Nanobody substitutions against a bacterial aldolase

The target is a bacterial 2-dehydro-3-deoxy-6-phosphogalactonate aldolase.

Target sequence: MTREIIAILRGLTTAEAEPVADALINAGITKIEVPLNSPDPFETIRRMIVHAGNRALIGAGTVLDPVQVGQLREIGAGMVVSPDCNPRVIAATKAAGMLSYPGVMTATEAFTALRNGADGLKFFPAFKLGLDGLSALKAVLPPEAATYAVGGVGPAEFGAWLKAGITGFGIGSALFKPGMSVPEIADRAAEMVAAWDAATG

Starting nanobody, numbered sequentially along the chain: EVQLLESGGGLVQPGGSLRLSCAASGRTLSDSFMAWFRQAPGKERELVSEITSDGSLYYADSVKGRFTISRDNSKNTLYLQMNSLKPEDTAVYYCNARIIERGGLYQYWGQGTLVTVSS

Predicted structure:
């Protein structure tokens, strides 16, 4: 069973690509994105894709421009995560055979994303939306719409958000910061997986 | 499980031709994105050509006009016809499939087939 945890590796260096990917995959986190405002991000992502093979879905975050979507297609990336809801990025992502996770906070943005083919809605920053905001939006969203909480939500909150109907989470600094050792990342990944399993079990 | 098996690689002289095949099993791939990537010695893996779910075609500039991607849905097989081969085309060629279902994406890679272009 795949856990709906997307690792957000902002600031990951190219040298860290393989060992960090292994730490996450071995812990059970198999959806990984590297934000494009990280060092040498296309090279980092390319190396991670080749290394991970069929073990993980690798993509990019902070994707703001359709040209970047084309670059991601060329290296074999599988998902595009964005902070905003840009229909041109969403459409380019779907045309390239990748999953699209645009950022939204309002009903207008959410329906715009869905109408353009988004595979999931990234509620960012999730702490500003809250559980009440999620419930209100889900009352009008299609029930099959996948929703992800990103920003200020950690393992202690997984249970409450899942009970409220969230599909999954994007996890950044609680899992990875520049300079963090691979053993520490592995420990944090195990904590996230344990919290997910406890909340879904 | 989807499995991809490449064949058709080998040793060929510059200017020659080869046809690569990628036989898919485990499901019909007529509605998928399928592609060829290659990795030359000492280089990173790169996209060579792709056929999208709706039949649109992509070619890298380095192969445009020389390579032709095609798909035979009745045989569940992807092809790459490679003409006017150059030493720079020497690489392991990998078949790739992307299957989108129920909001998820599954990506599969084959084991690769070696193409050597040498006099």
């Amino acid at each position: 069973m795949t856990r709906e945890i997307i690792a957000i590796l902002r600031g990951l260096t190219t040298a860290e690509a393989e060992p960090v990917a292994d730490a996450l995959i071995n812990a059970g986190i198999t959806k990984i994105e590297v934000p494009l405002n990280s060092p040498d991000p296309f090279e980092t992502i390319r190396r991670m894709i080749v290394h991970a093979g069929n073990r993980a879905l690798i993509g990019a975050g902070t994707v703001l421009d359709p040209v970047q979507v084309g670059q991601l297609r060329e290296i074999g990336a599988g998902m595009v995560v964005s902070p905003d809801c840009n229909p041109r990025v969403i459409a380019a992502t779907k045309a390239a055979g990748m999953l699209s996770y645009p950022g939204v906070m309002t009903a207008t943005e959410a329906f715009t994303a869905l109408r353009n083919g988004a595979d999931g809605l990234k509620f960012f920053p999730a702490f500003k939306l809250g559980l009440d905001g999620l419930s209100a939006l889900k009352a009008v969203l299609p029930p099959e719409a996948a929703t992800y909480a990103v920003g200020g939500v950690g393992p202690a909150e997984f249970g409450a958000w899942l009970k409220a109907g969230i599909t999954g989470f994007g996890i950044g600094s609680a899992l990875f910061k520049p300079g963090m050792s691979v053993p520490e990342i592995a420990d944090r990944a195990a904590e996230m997986v344990a919290a997910w399993d406890a909340a879904t079990g | 499980e989807v499995q991809l098996l490449e064949s058709g690689g080998g040793l060929v002289q510059p200017g020659g031709s080869l046809r690569l095949s990628c036989a898919a099993s485990g499901r019909t791939l007529s509605d998928s994105f399928m592609a060829w990537f290659r990795q030359a010695p000492g280089k990173e893996r790169e996209l060579v050509s792709e056929i999208t779910s709706d039949g649109s075609l992509y070619y890298a500039d380095s192969v445009k006009g020389r390579f032709t991607i095609s798909r035979d849905n009745s045989k569940n097989t992807l092809y790459l016809q490679m003409n006017s081969l150059k030493p720079e085309d020497t690489a392991v060629y990998y078949c790739n499939a992307r299957i989108i279902e129920r909001g998820g994406l599954y990506q599969y890679w084959g084991q690769g087939t070696l193409v050597t272009v040498s006099s």

All structures here are predicted, and every verdict on binding is computed from them rather than measured.

In the starting binder, T52 in CDR2 has no steady target contact, and G104 in CDR3 only grazes the target's L99. Could T52S with G104E boost binding? Yes, the predicted gain is large, and this mutant becomes the baseline. S52 brushes the target's R73 and A95, while E104 forms a salt bridge with the target's K31, despite lying near its like-charged E4. The new charge pair is a plausible reason, though the two substitutions are not tested separately.

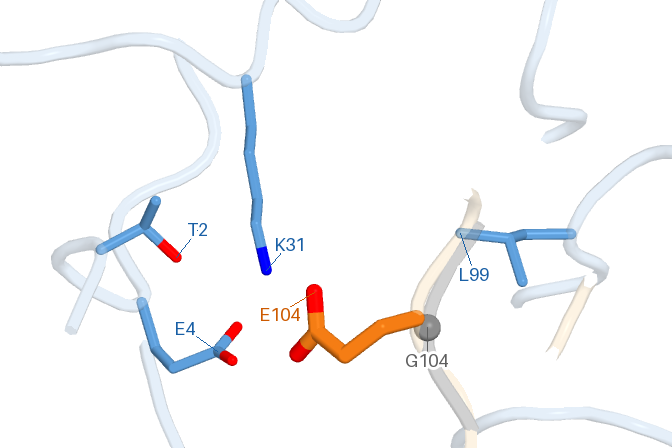
G104E is shown with target residues T2, E4, K31 and L99, with the old side chain gray, the new one orange and the target's residues blue. In every panel, a dashed line is a polar contact in that particular model; a bond that most other predictions lack is treated as absent in the text.

The binder's D54 makes no lasting contact, whereas its L105 packs against the target's L57, G78 and L99. Is the D54F and L105F mutant a stronger or weaker binder than the baseline? Much weaker, by prediction. No reliable pose emerges. A rigid ring may fit poorly where the leucine sat, but either substitution could be responsible.

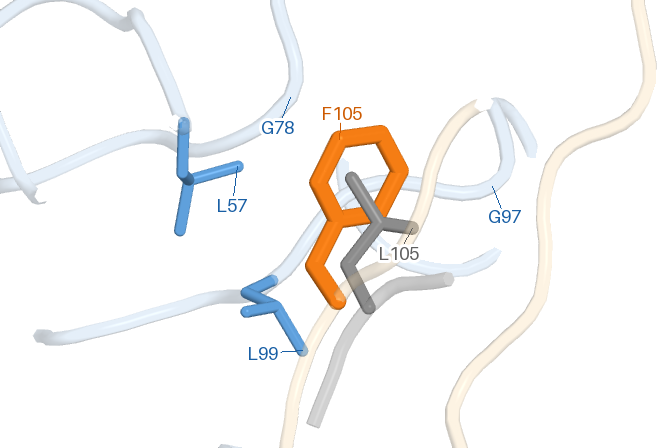
L105F is laid onto the earlier design's pose, beside target L57, G78, G97 and L99.

The binder's E50 forms a salt bridge with the target's R73, and its L105 rests on target L57, G78 and L99. True or false: E50N with L105I would cost some binding? True, a loss is predicted. Neutral N50 hardly reaches R73, and I105 keeps only L99. Losing the charge pair and some hydrophobic packing probably outweighs the contacts gained elsewhere.

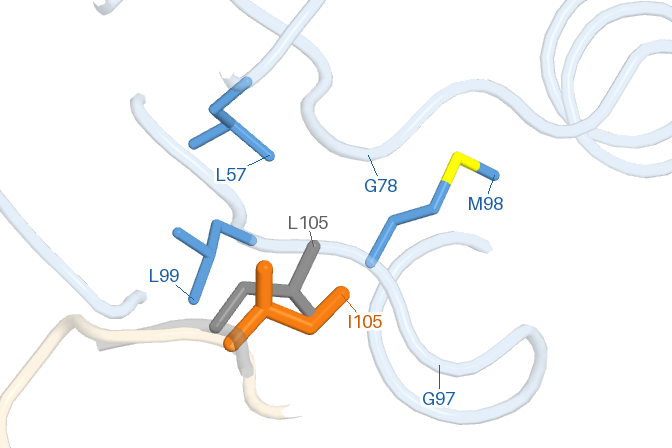
L105I is shown with target L57, G78, G97, M98 and L99.

The binder's G103 lightly touches the target's L99, Y101 and D119. What does G103R do to the interaction? Nothing notable; it is predicted to hold, and the baseline stays. R103 forms a salt bridge with the target's E4 and lies against its D119 and A146. The cost of ordering a long, flexible side chain may offset these contacts.

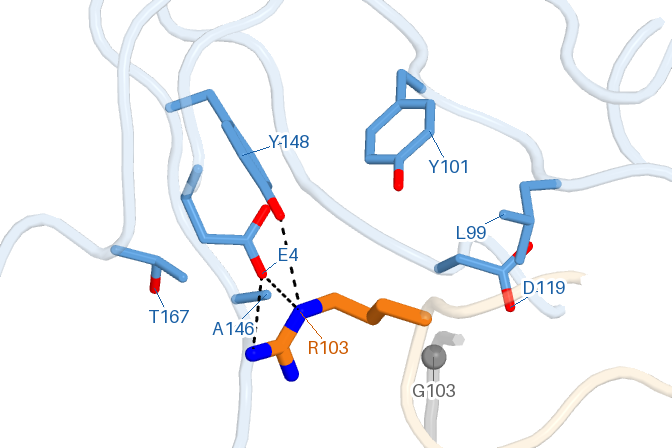
G103R is shown with target residues including E4, D119, A146 and Y148.

The binder's F33, in CDR1, covers the target's A95, A96 and G97, and its R98, in CDR3, hydrogen bonds to the backbone of A96. With F33S and R98H, does the binder become less sticky? Yes, far less sticky in the prediction. The complex has no dependable pose. Serine offers little packing surface and histidine lacks arginine's reach, so both may contribute.

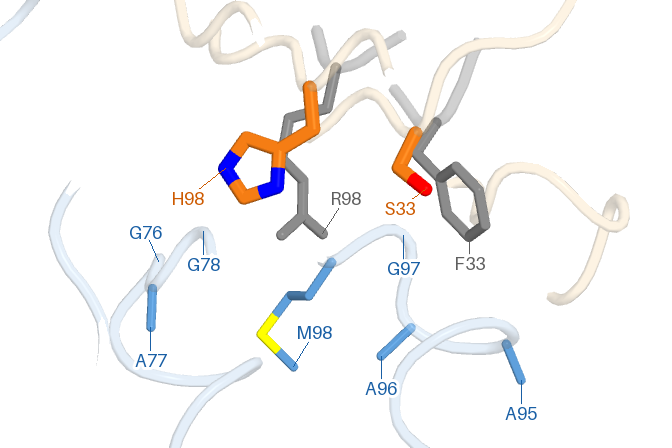
R98H and F33S are shown with target G76 to G78 and A95 to M98.

Beside the binder's F33, which sits on target A95 to G97, its I100 packs against target G97, M98 and L99. Could F33W with I100E boost binding? No, they likely reduce it sharply. W33 keeps the phenylalanine's partners, but E100 loses the isoleucine's packing and puts a negative charge near the target's D119. That makes I100E the likelier cause, without clearing the tryptophan.

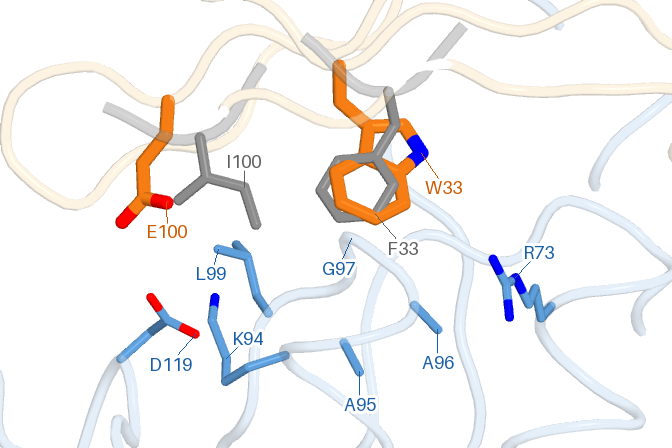
F33W and I100E are shown with target residues including A95, A96, G97, L99 and D119.

The binder's S52 skims the target's R73 and A95, while its I100 lies on target G97 to L99. Is the S52T and I100T mutant stronger or weaker than the baseline? It is predicted to be weaker. The restored T52 grazes only A95, and T100 makes just faint contact with the target's K94, L99 and D119. A smaller, more polar residue at 100 probably covers this patch less well, although the reversion at 52 may also matter.

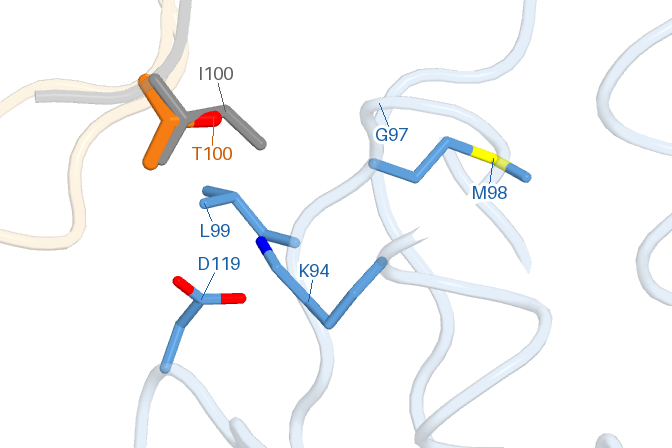
I100T is shown with target K94, G97, M98, L99 and D119.

The binder's F33 packs against target A95 to G97, and its G103 is in slight contact with target L99, Y101 and D119. True or false: F33I with G103R would cost binding? True, modelled binding falls. I33 only brushes G97, and R103 rests on the target's D119 and A146 without the salt bridge to E4. Since G103R alone makes little difference, losing the broad aromatic ring is the likely reason.

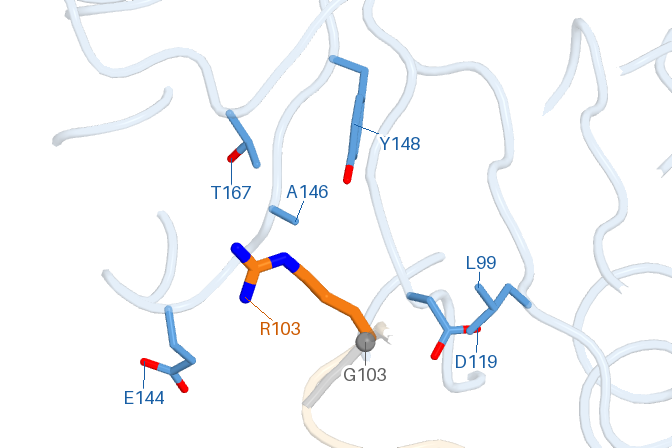
G103R is shown with target residues including D119, A146 and Y148.

The binder's Y58, in CDR2, leans on the target's R73, next to the A95 to G97 stretch covered by binder F33. What do F33L and Y58N do to the interaction? They are predicted to loosen it greatly. L33 touches its surroundings only lightly, and N58 has no steady partner. The binder's R98 trades its bond to the backbone of target A96 for bonds to G76 and G97, and comes near the like-charged R73. Removing two aromatic surfaces at once probably leaves the interface poorly packed.

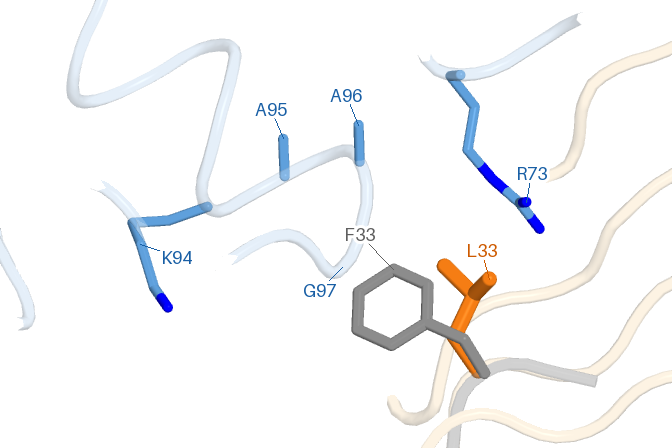
F33L is shown with target R73, K94, A95, A96 and G97.

In the baseline, F33 meets target A95 to G97, and L105 meets target L57, G78 and L99. With F33R and L105I, does the binder become less sticky? Yes, it is expected to be much less so. No trustworthy pose is found. A charged side chain may suit the small nonpolar residues under position 33 poorly, but the share due to L105I is unknown.

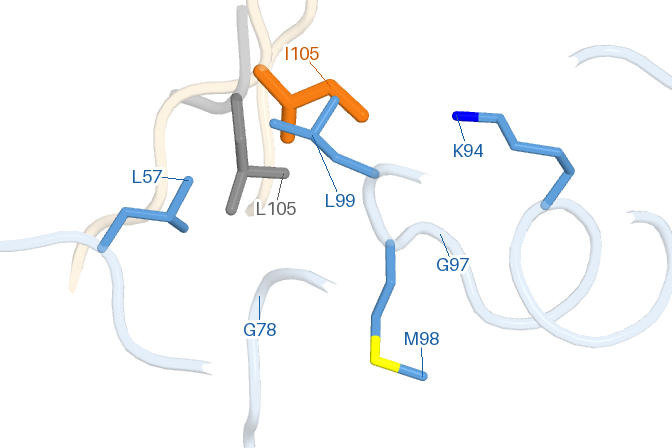
L105I is shown with target residues including L57, G78, M98 and L99.

The binder's R98 donates a hydrogen bond to the backbone of the target's A96. Could R98Y boost binding? No, a steep drop is predicted. The mutant has no convincing pose, and this time a single substitution is responsible. Tyrosine probably cannot replace arginine's flexible reach and multiple donors for backbone carbonyls.

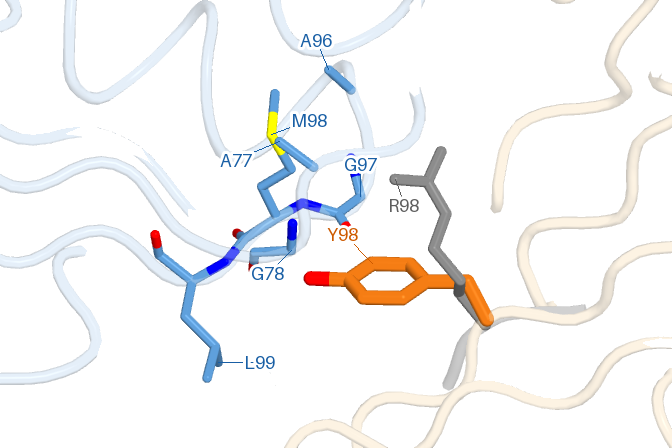
R98Y is laid onto the earlier design's pose, beside target A77, G78 and A96 to L99.

The binder's F33 and L105 supply packing against target A95 to G97 and target L57, G78 and L99, respectively. Is the F33V and L105V mutant stronger or weaker than the baseline? Far weaker, according to the prediction. Its placement on the target is uncertain. Valine is hydrophobic but may be too short at one or both positions.

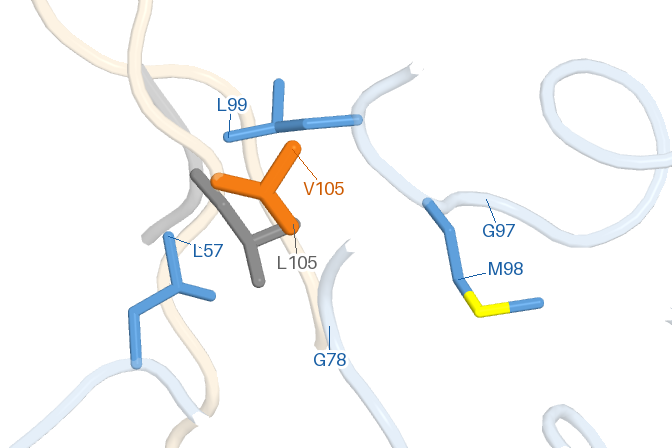
L105V is laid onto the earlier design's pose, beside target L57, G78 and G97 to L99.

The binder's E50 pairs with the target's R73. True or false: E50D would cost binding? False; it gains predicted binding and becomes the baseline. D50 keeps the salt bridge with a shorter side chain. Binder S52 now packs against target A95, which binder F33 releases, and binder R98 bonds to the backbone of target G76 and G97 instead of A96. The shorter acid may let the surfaces settle together better, though the much weaker F33L and Y58N mutant shows the same R98 shift, so that alone is no explanation.

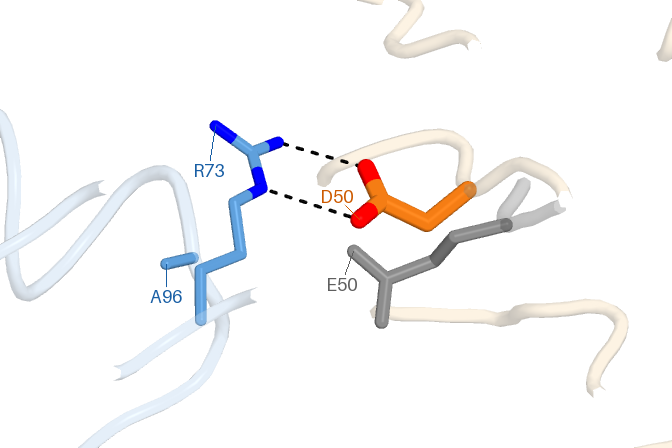
E50D is shown with target R73 and A96.

The binder's T28, in CDR1, has no steady contact, and its G103 now grazes target K31, L99 and Y101. What do T28S and G103R do to the interaction? They tighten it in the prediction, and both enter the baseline. S28 still has no steady partner. R103 forms a salt bridge with the target's E4, packs against its D119, A146 and Y148, and hydrogen bonds to Y148. Binder E104 adds a hydrogen bond to target T2, while binder L105 loses target L99. The Y148 contacts, absent when G103R makes no difference, may explain the gain, but T28S and the D50 background could also play a part.

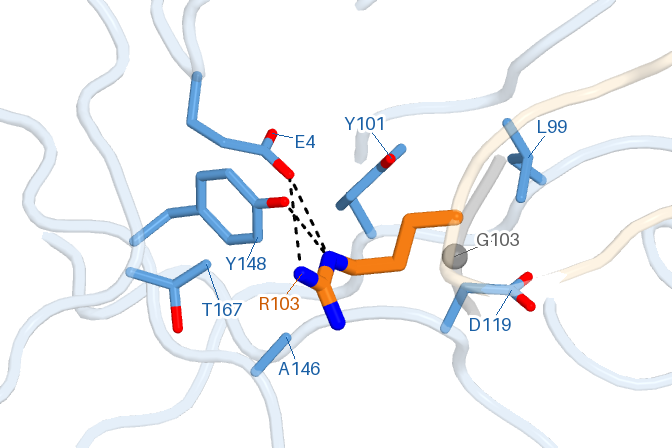
G103R is shown with target residues including E4, D119, A146 and Y148.

The binder's D50 pairs with target R73, and its E104 pairs with target K31 and hydrogen bonds to target T2. With D50W and E104S, does the binder become less sticky? Yes, the computed loss is large. W50 packs against the target's R73 and A95, and S104 merely brushes its L99. Both salt bridges are gone, and the added bulk apparently cannot make up for them.

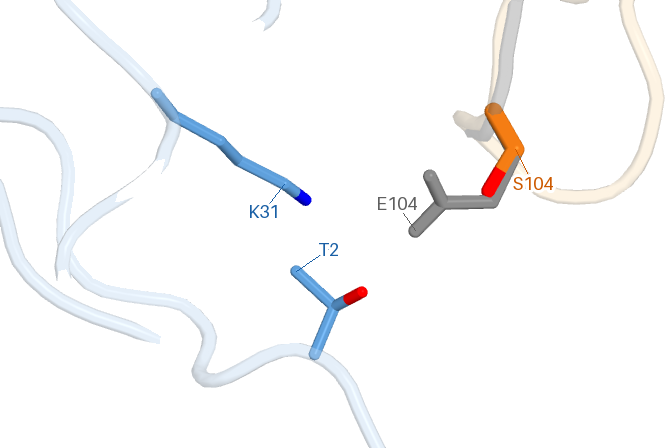
E104S is shown with target T2 and K31.

The binder's R98 now hydrogen bonds to the backbone of target G76, A77 and G97, and also packs against G97. Could R98S boost binding? No, it likely reduces it greatly. S98 only just reaches G97, and binder I100 loses its packing on target M98. As with tyrosine, the likely problem is losing arginine's bonds to the target backbone.

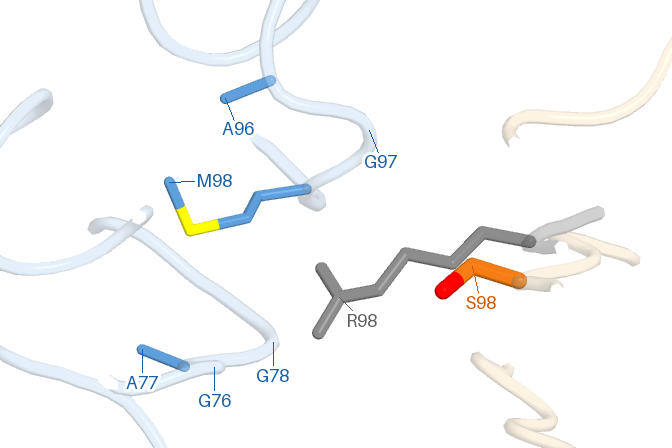
R98S is shown with target G76 to G78 and A96 to M98.

The best design carries T28S, E50D, T52S, G103R and G104E. It has a confidently modelled interface and is predicted to bind far better than the start.

Final sequence: EVQLLESGGGLVQPGGSLRLSCAASGRSLSDSFMAWFRQAPGKERELVSDISSDGSLYYADSVKGRFTISRDNSKNTLYLQMNSLKPEDTAVYYCNARIIERRELYQYWGQGTLVTVSS

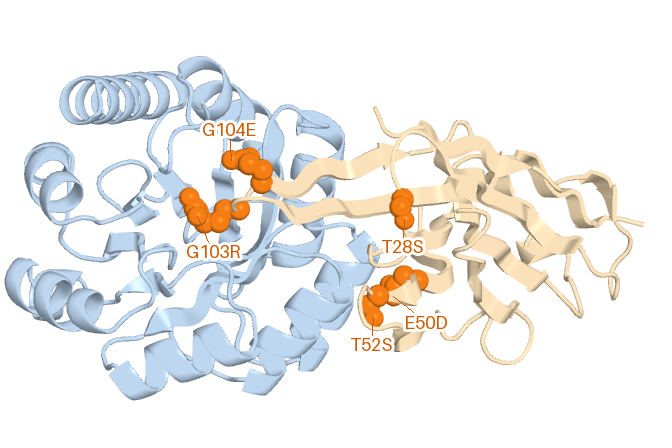
The final complex is shown with the target pale blue, the binder pale orange and the side chains that differ from the start as orange spheres.

What does this target want from a binder? The predictions favor arginine at binder position 98, reaching the backbone of target G76, A77 and G97. Around it they favor keeping the binder's packing residues: F33 on target A96 and G97, Y58 on target R73, I100 on target M98 and L99, and L105 on target G78. These four are only ever changed in pairs of substitutions, so their individual importance is less certain.

The predictions also favor matched charges on the binder: an acid at 50 for target R73, with aspartate ahead of glutamate, and glutamate at 104 for target K31. Arginine at 103 suits target E4 and Y148, though its benefit may depend on context. They argue against replacing binder R98, shrinking the packing residues, giving up the salt bridges, or placing an acid at binder position 100 beside the target's D119.